Side-chain swaps in a minibinder against a Methanosphaera DUF4268 protein

A tryptophan on a helix of the target, a DUF4268 domain-containing protein from Methanosphaera, marked one end of the binding site. Isoleucines and leucines ran from it across the helix and a neighbouring strand. The binder was a 63-residue miniprotein. Its structures were computed and every statement about binding was inferred from them, with nothing measured.

Target sequence: MKLSNVKKSLAHLSLKINTQKKHILTQIWIKNNNELFEYLFTNKETIEEELGFELFWRNKENNKSSTIGIRRNIDSIKKDNWDEYIKWHIDMGEKFNKVFTPIIKEFENEHC

Starting binder: QPNYFRIRGYVDKEDGSIELEDPGFFQGYRPYTEEEIEAIKKAYKELLEEIEKLIKEEEEENQ

Structure prediction before any mutation:
Amino acid sequence: MKLSNVKKSLAHLSLKINTQKKHILTQIWIKNNNELFEYLFTNKETIEEELGFELFWRNKENNKSSTIGIRRNIDSIKKDNWDEYIKWHIDMGEKFNKVFTPIIKEFENEHC
Amino acid sequence: QPNYFRIRGYVDKEDGSIELEDPGFFQGYRPYTEEEIEAIKKAYKELLEEIEKLIKEEEEENQ
């Protein structure tokens, strides 16, 4: 608990639905930590190979946060589609956790 | 080592988006538990129902 509270500002998993642009999104959100972003970026090819798809990599948007993730276009937010979107987010969250978590832990061990 | 998994959702009025956050997930690799999956589903459906209601209200105003 104590260690996690101190470190919880490093990054978090974010699951988004954008109703205006009609896409769903899974991303790692990094608050003001360029060192972590660059560390992950050094591993970009390995990360994308392990996931099986390309990601967007956006550094220091408005000098505050960085994001790494993937978007999927959707047709609508009708109830018939909700289970599909929920399943996608759960699957992607688990994939991101499997691939990103060991690398983030490696970063923490090297930057203690 | 404890894992901090926190699922919370909100609507961003300017962006028109729904966001769910899990700030503790990267503390250790493991699959989501059944409880975590149900929390994600519940938060997701609540936010989607909110958006659906707003869309219906807007359609009624345009008639």

In the starting model, the binder's second strand paired with the target's strand from L13 to I17. The binder's first helix lay against target W82, I86 and I90, and a binder loop reached target N97 and I104. Each design was made from the incumbent, the best design up to that point, and compared with it.

With binder swaps Y32→L and L48→N made together, affinity for the target was predicted to decrease. Y32, in a loop, had rested on target E94 and hydrogen-bonded to it through the backbone, while helical L48 had lain against target I17 and W82. The new design gave no reliable pose. A polar amide on that nonpolar patch may have been costly, but the two effects could not be separated. Neither swap was kept.

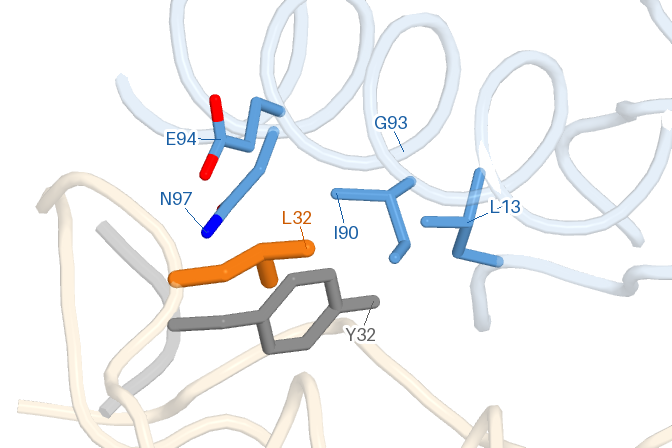
Y32→L near target L13, I90, G93, E94 and N97, with the old side chain gray, the new one orange and target residues blue. Dashes in these pictures mark polar contacts in a single prediction; the discussion ignores those that don't recur across predictions.

With F26→Q introduced in the binder's loop, predicted affinity held steady. The phenylalanine had leaned on target H12 and I104, whereas glutamine only grazed target K105. Binder F25 left target N97 but picked up A11, H12 and T101, perhaps compensating for the missing ring. The incumbent stayed.

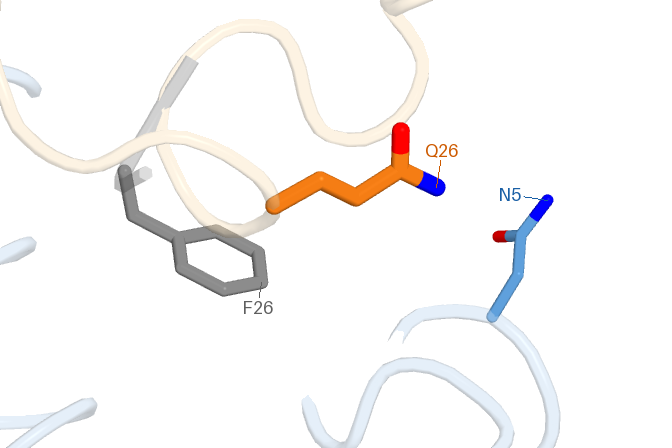
F26→Q with target N5, the old binder superposed on the new pose.

Bearing Y4→F, the binder was expected to bind with about the same strength. The tyrosine, in a loop near the binder's N-terminus, had touched target N5, and phenylalanine found no lasting partner. That contact and the hydroxyl both appeared dispensable, and the swap was not adopted.

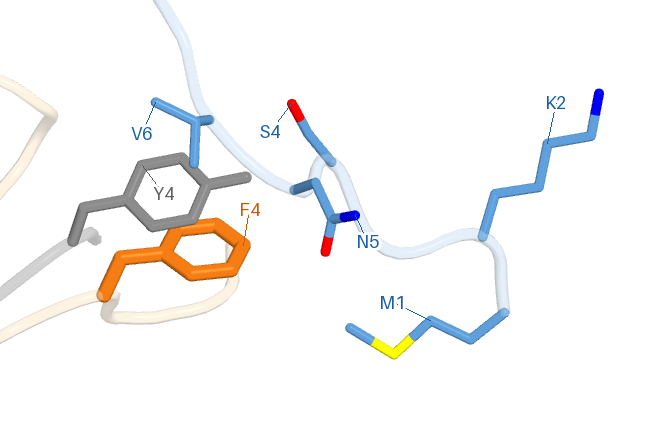
Y4→F near target M1, K2, S4, N5 and V6.

With L20→F in the binder's pairing strand, the design roughly matched the incumbent in predicted binding. Like leucine, phenylalanine made a backbone hydrogen bond with target L15 and rested against that residue. Either large nonpolar side chain seemed to serve, and leucine was retained.

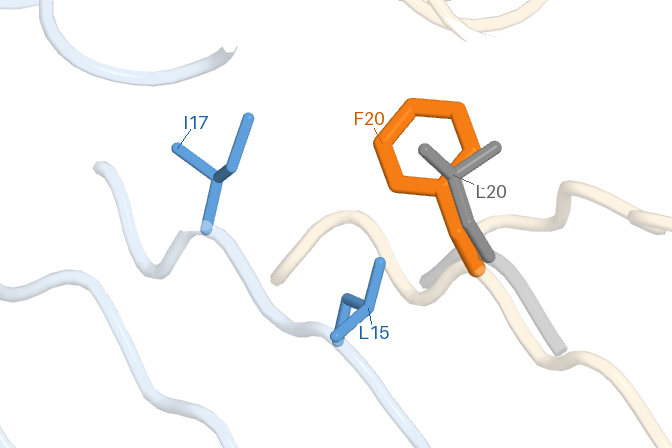
L20→F beside target L15 and I17.

On swapping Y44→F in the binder's helix, affinity was predicted to increase. The tyrosine had sat among target I17, Y85, I86 and H89, hydrogen-bonding to H89 and the Y85 backbone. Phenylalanine gave up those bonds and the Y85 contact but reached target L15. Binder I37 and K41 also settled against target I90 and I86, respectively. Burying a hydroxyl costs its interactions with water, and a plain ring probably suited this largely nonpolar pocket better. This design became the incumbent.

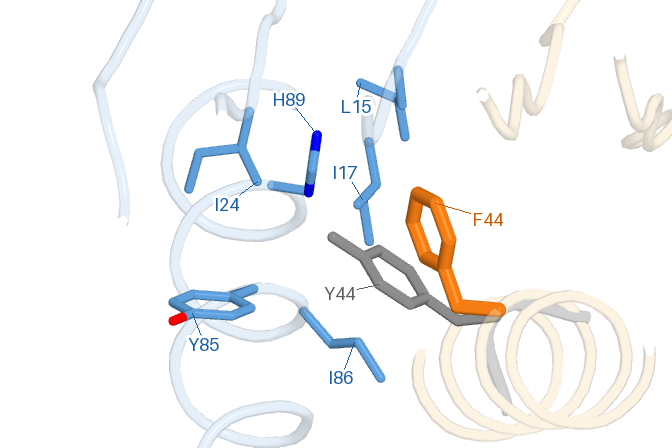
Y44→F among target L15, I17, I24, Y85, I86 and H89.

With K45→R introduced at the next helical position, computed affinity barely moved. Arginine preserved the lysine's salt bridge to target D83, though not its contact with target I86, and binder E52 slipped off target W82. Either positive side chain apparently satisfied the aspartate, and the incumbent was unchanged.

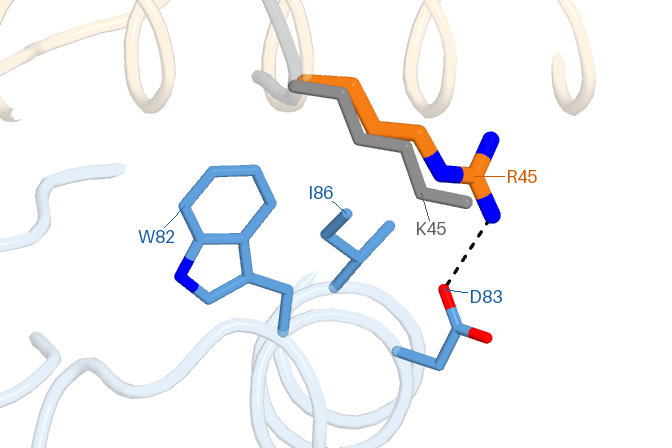
K45→R near target W82, D83 and I86.

Carrying F26→M, the binder was predicted to bind about as strongly as before. In the incumbent, this loop phenylalanine touched target A11, H12, I28, T101 and I104. Methionine kept A11 and I104, and binder F25 also reached I104. As with glutamine, the neighbouring ring may have covered the loss. The swap was not taken forward.

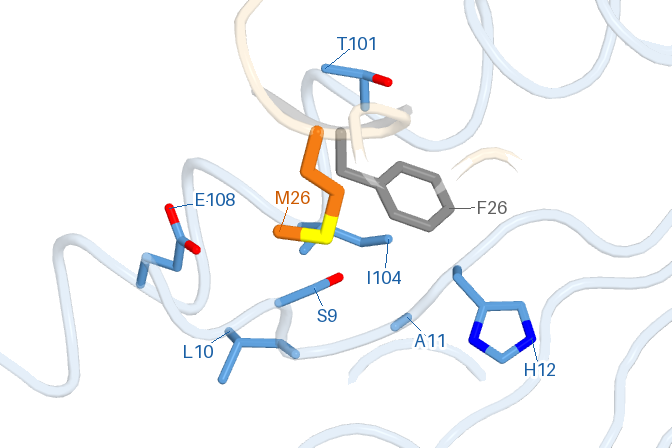
F26→M near target S9, L10, A11, H12, T101, I104 and E108.

With I18→K and E52→R in place, the binder fell far short of the incumbent in predicted binding. Strand residue I18 had paired with the backbone of target I17, while helical E52 had formed a salt bridge with target K79 and lain against W82. No dependable pose emerged after the swaps. Arginine could have been repelled by K79, and lysine could have brought charge into a nonpolar area, but neither was tested alone. Both were discarded.

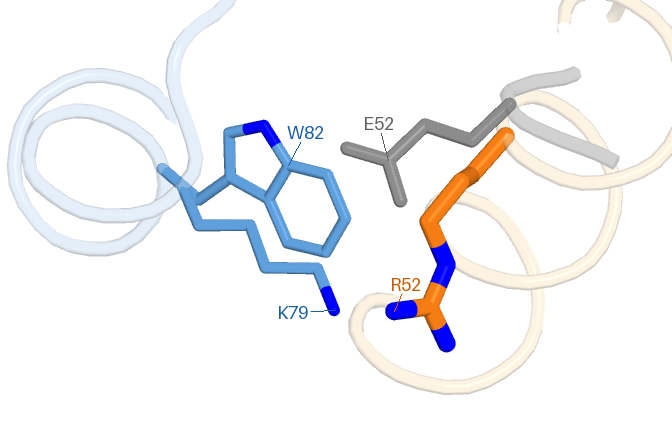
E52→R near target K79 and W82, the variant superposed on the earlier design's pose.

Following G16→R, at the start of the binder's pairing strand, affinity was expected to rise. Glycine had offered only backbone hydrogen bonds to target T19. Arginine kept these and laid its side chain against target Q20, and binder I18 regained its packing on target I17. The added surface, together with a residue less flexible than glycine, may have steadied the strand. This design took over as the incumbent.

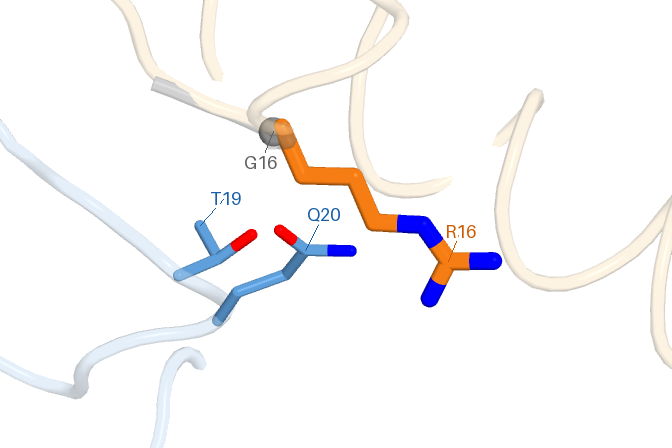
G16→R beside target T19 and Q20.

Once L48→V was introduced in the binder's helix, modelled affinity fell. Leucine had spanned target I17 and W82, but valine reached only W82, and binder I18 also lost its packing on I17. The shorter side chain, which is also less favourable in helices, probably left a gap. Leucine stayed.

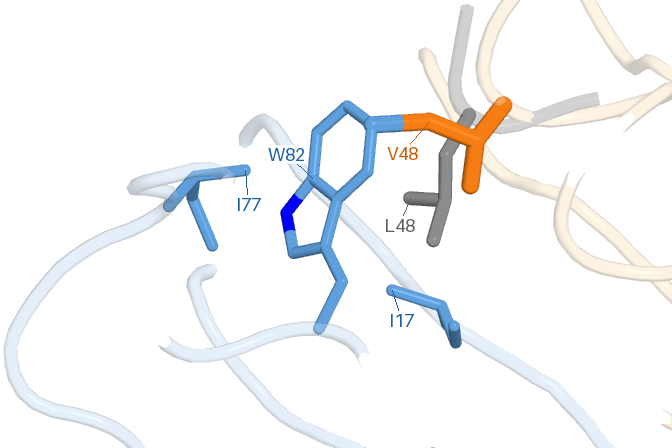
L48→V near target I17, I77 and W82.

Bearing I51→D, one helical turn further on, the binder was predicted to bind with little change in strength. Isoleucine had rested on target T19. Aspartate kept that contact and added a hydrogen bond, while binder I18 lost its packing on target I17. A polar partner like threonine seemed to accept either chemistry, and the incumbent stood.

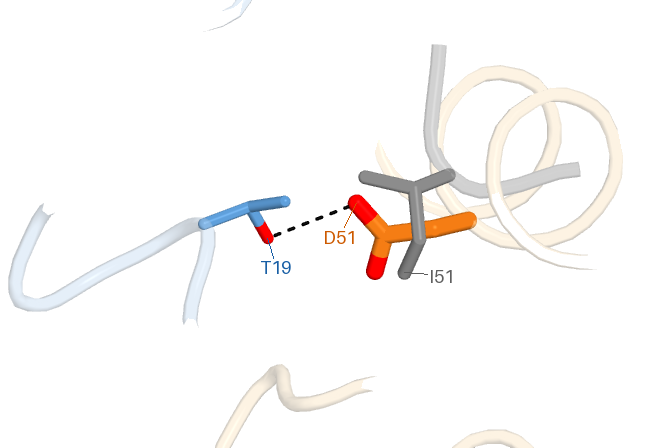
I51→D beside target T19.

With L20→K in the pairing strand, the binder underperformed the incumbent in the prediction. The backbone hydrogen bond to target L15 survived, so the contacts did not account for the decline. A charged group may have fitted poorly beside L15, where leucine and phenylalanine had both been accepted. The swap was dropped.

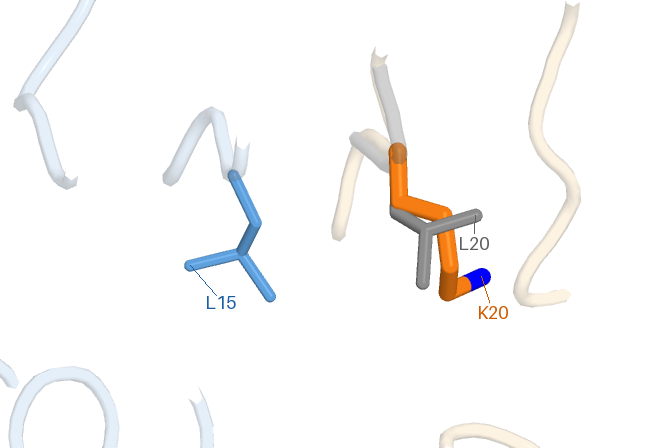
L20→K beside target L15.

After Y4→W in the binder's N-terminal loop, affinity was expected to stay put. The incumbent's tyrosine had no persistent partner, whereas tryptophan reached target V6. Gaining a contact here seemed to matter as little as losing one had, and tyrosine remained.

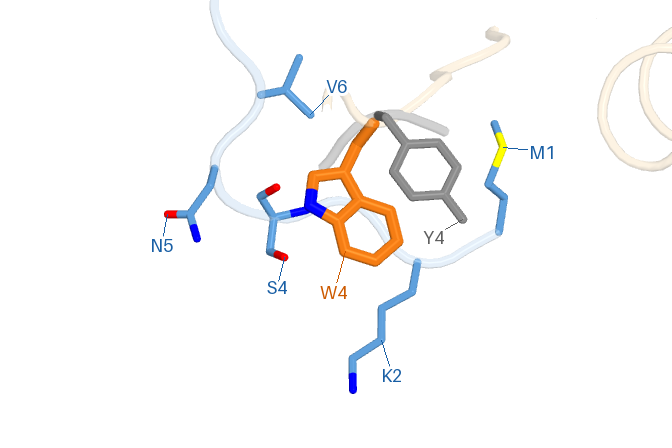
Y4→W near target M1, K2, S4, N5 and V6.

With N3→S introduced in the same loop, predicted affinity was essentially unchanged. Asparagine had only brushed target N5, and the smaller serine made no stable contact. This end of the binder appeared to contribute little, and the incumbent was kept.

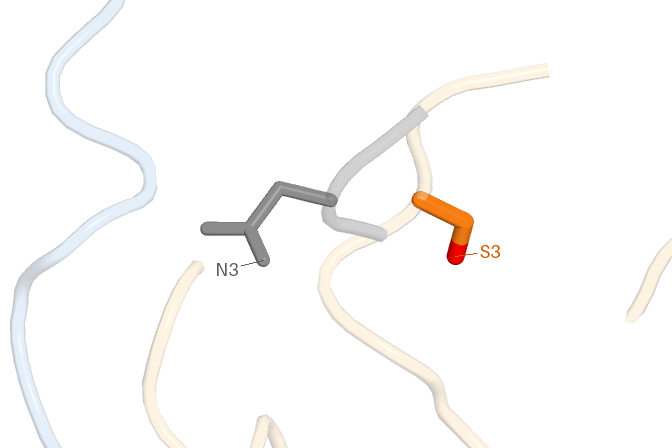
N3→S with the old binder superposed on the new pose and no target residue near enough to draw.

Carrying P23→V, just beyond the pairing strand, the binder was modelled as binding about equally well. Proline had made a backbone hydrogen bond with target S9, while valine merely skimmed target S9 and H12. Neither that bond nor the rigid proline ring seemed essential. The swap was not retained.

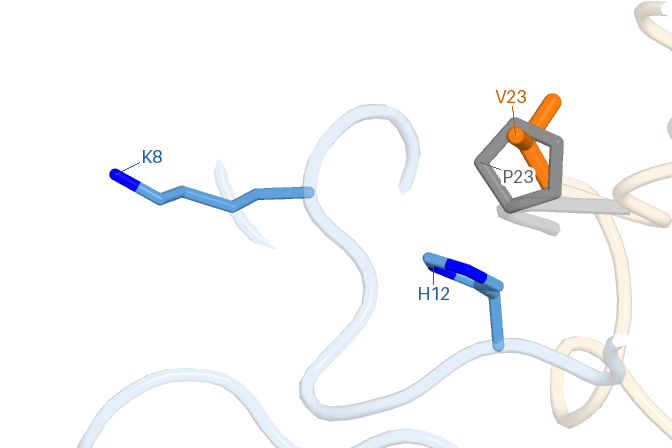
P23→V near target K8 and H12.

With L20→A in place, the design trailed the incumbent in predicted affinity. The backbone bond to target L15 again persisted. Binder I18 lost its packing on target I17, although binder Y32 gained a contact with target G93. Taken with the phenylalanine and lysine designs, this suggested that position 20 needed both bulk and nonpolar character. Leucine was kept.

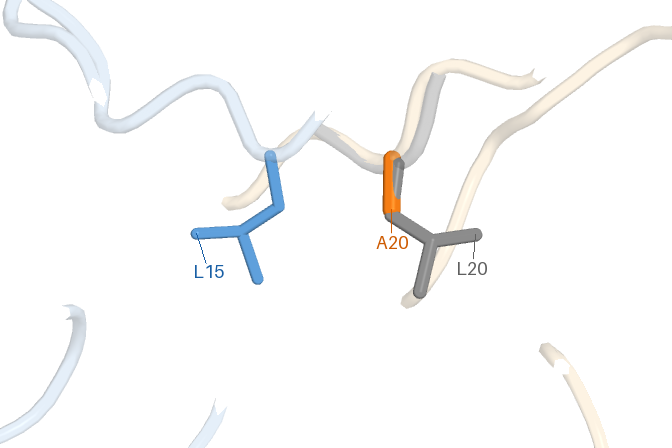
L20→A beside target L15.

When D22→W and K45→R were combined in the binder, affinity was predicted to increase. The loop aspartate had met target L13 only through a backbone hydrogen bond, which tryptophan kept while also packing against L13. R45 preserved the lysine's salt bridge to target D83 and its contact with I86. Binder L20 and L48 gained contacts with target L15 and I86, respectively, and binder Y32 lost its backbone bond to target E94. Covering a leucine with an indole ring was a plausible benefit, especially as K45→R alone had been neutral in an earlier incumbent, but D22→W was never tested alone. Both swaps entered the new incumbent.

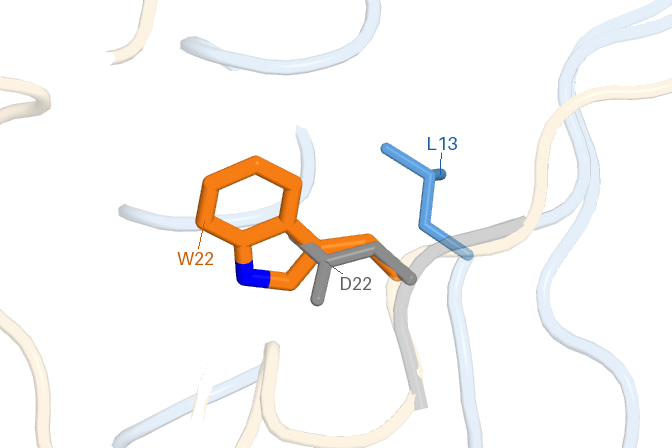
D22→W beside target L13.

With Y32→R introduced in the binder's loop, computed affinity rose. Tyrosine had by then only grazed target N97, and arginine lightly touched both N97 and E94. Binder W22 also gained a hydrogen bond to target N97. Arginine may have complemented the negative charge of E94 or let the tryptophan settle, though its own faint contacts did not establish a cause. The swap was kept.

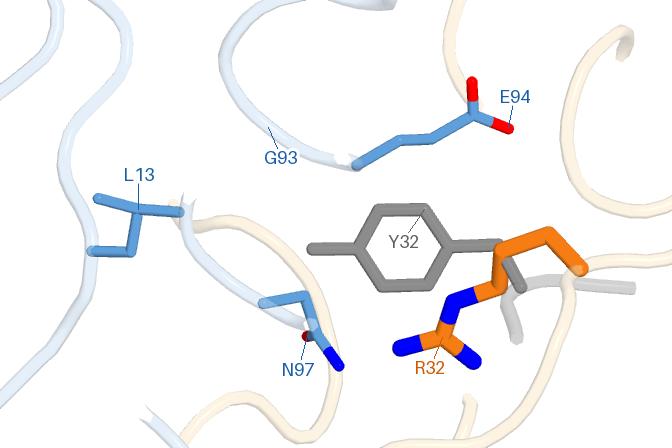
Y32→R near target L13, G93, E94 and N97.

This design was the best overall, carrying G16→R, D22→W, Y32→R, Y44→F and K45→R. Its interface was modelled with confidence, and it was predicted to bind far better than the starting binder.

Final binder: QPNYFRIRGYVDKEDRSIELEWPGFFQGYRPRTEEEIEAIKKAFRELLEEIEKLIKEEEEENQ

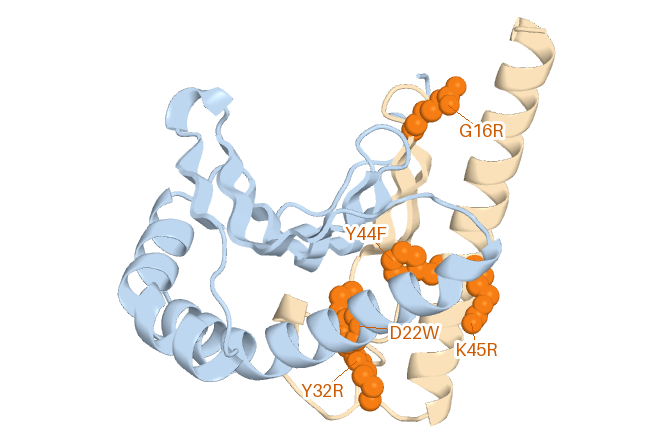
The final complex, with the target pale blue, the binder pale orange and side chains that differ from the start shown as orange spheres.

The predictions favoured a binder whose backbone paired with target L13, L15, I17 and T19, and whose side chains covered the adjoining nonpolar surface. That meant leucine or phenylalanine at binder position 20, phenylalanine over tyrosine at 44, and leucine at 48 to span target I17 and W82. In the best model, binder W22 lay across target L13, L15, I90, G93 and E94, and binder F25 nestled among target I28, F96, F100 and I104, although F25 was never varied.

Around this core, the predictions favoured arginine at binder position 16, beside target Q20, and at 32, near target E94. Lysine or arginine at 45 paired with target D83, and glutamate at 52 with target K79. Binder positions 3, 4, 23, 26 and 51 tolerated the swaps tried without gain. The changes to avoid, on these predictions, were a small or charged residue at 20, a shorter side chain at 48, and the combinations of Y32→L with L48→N and, above all, I18→K with E52→R.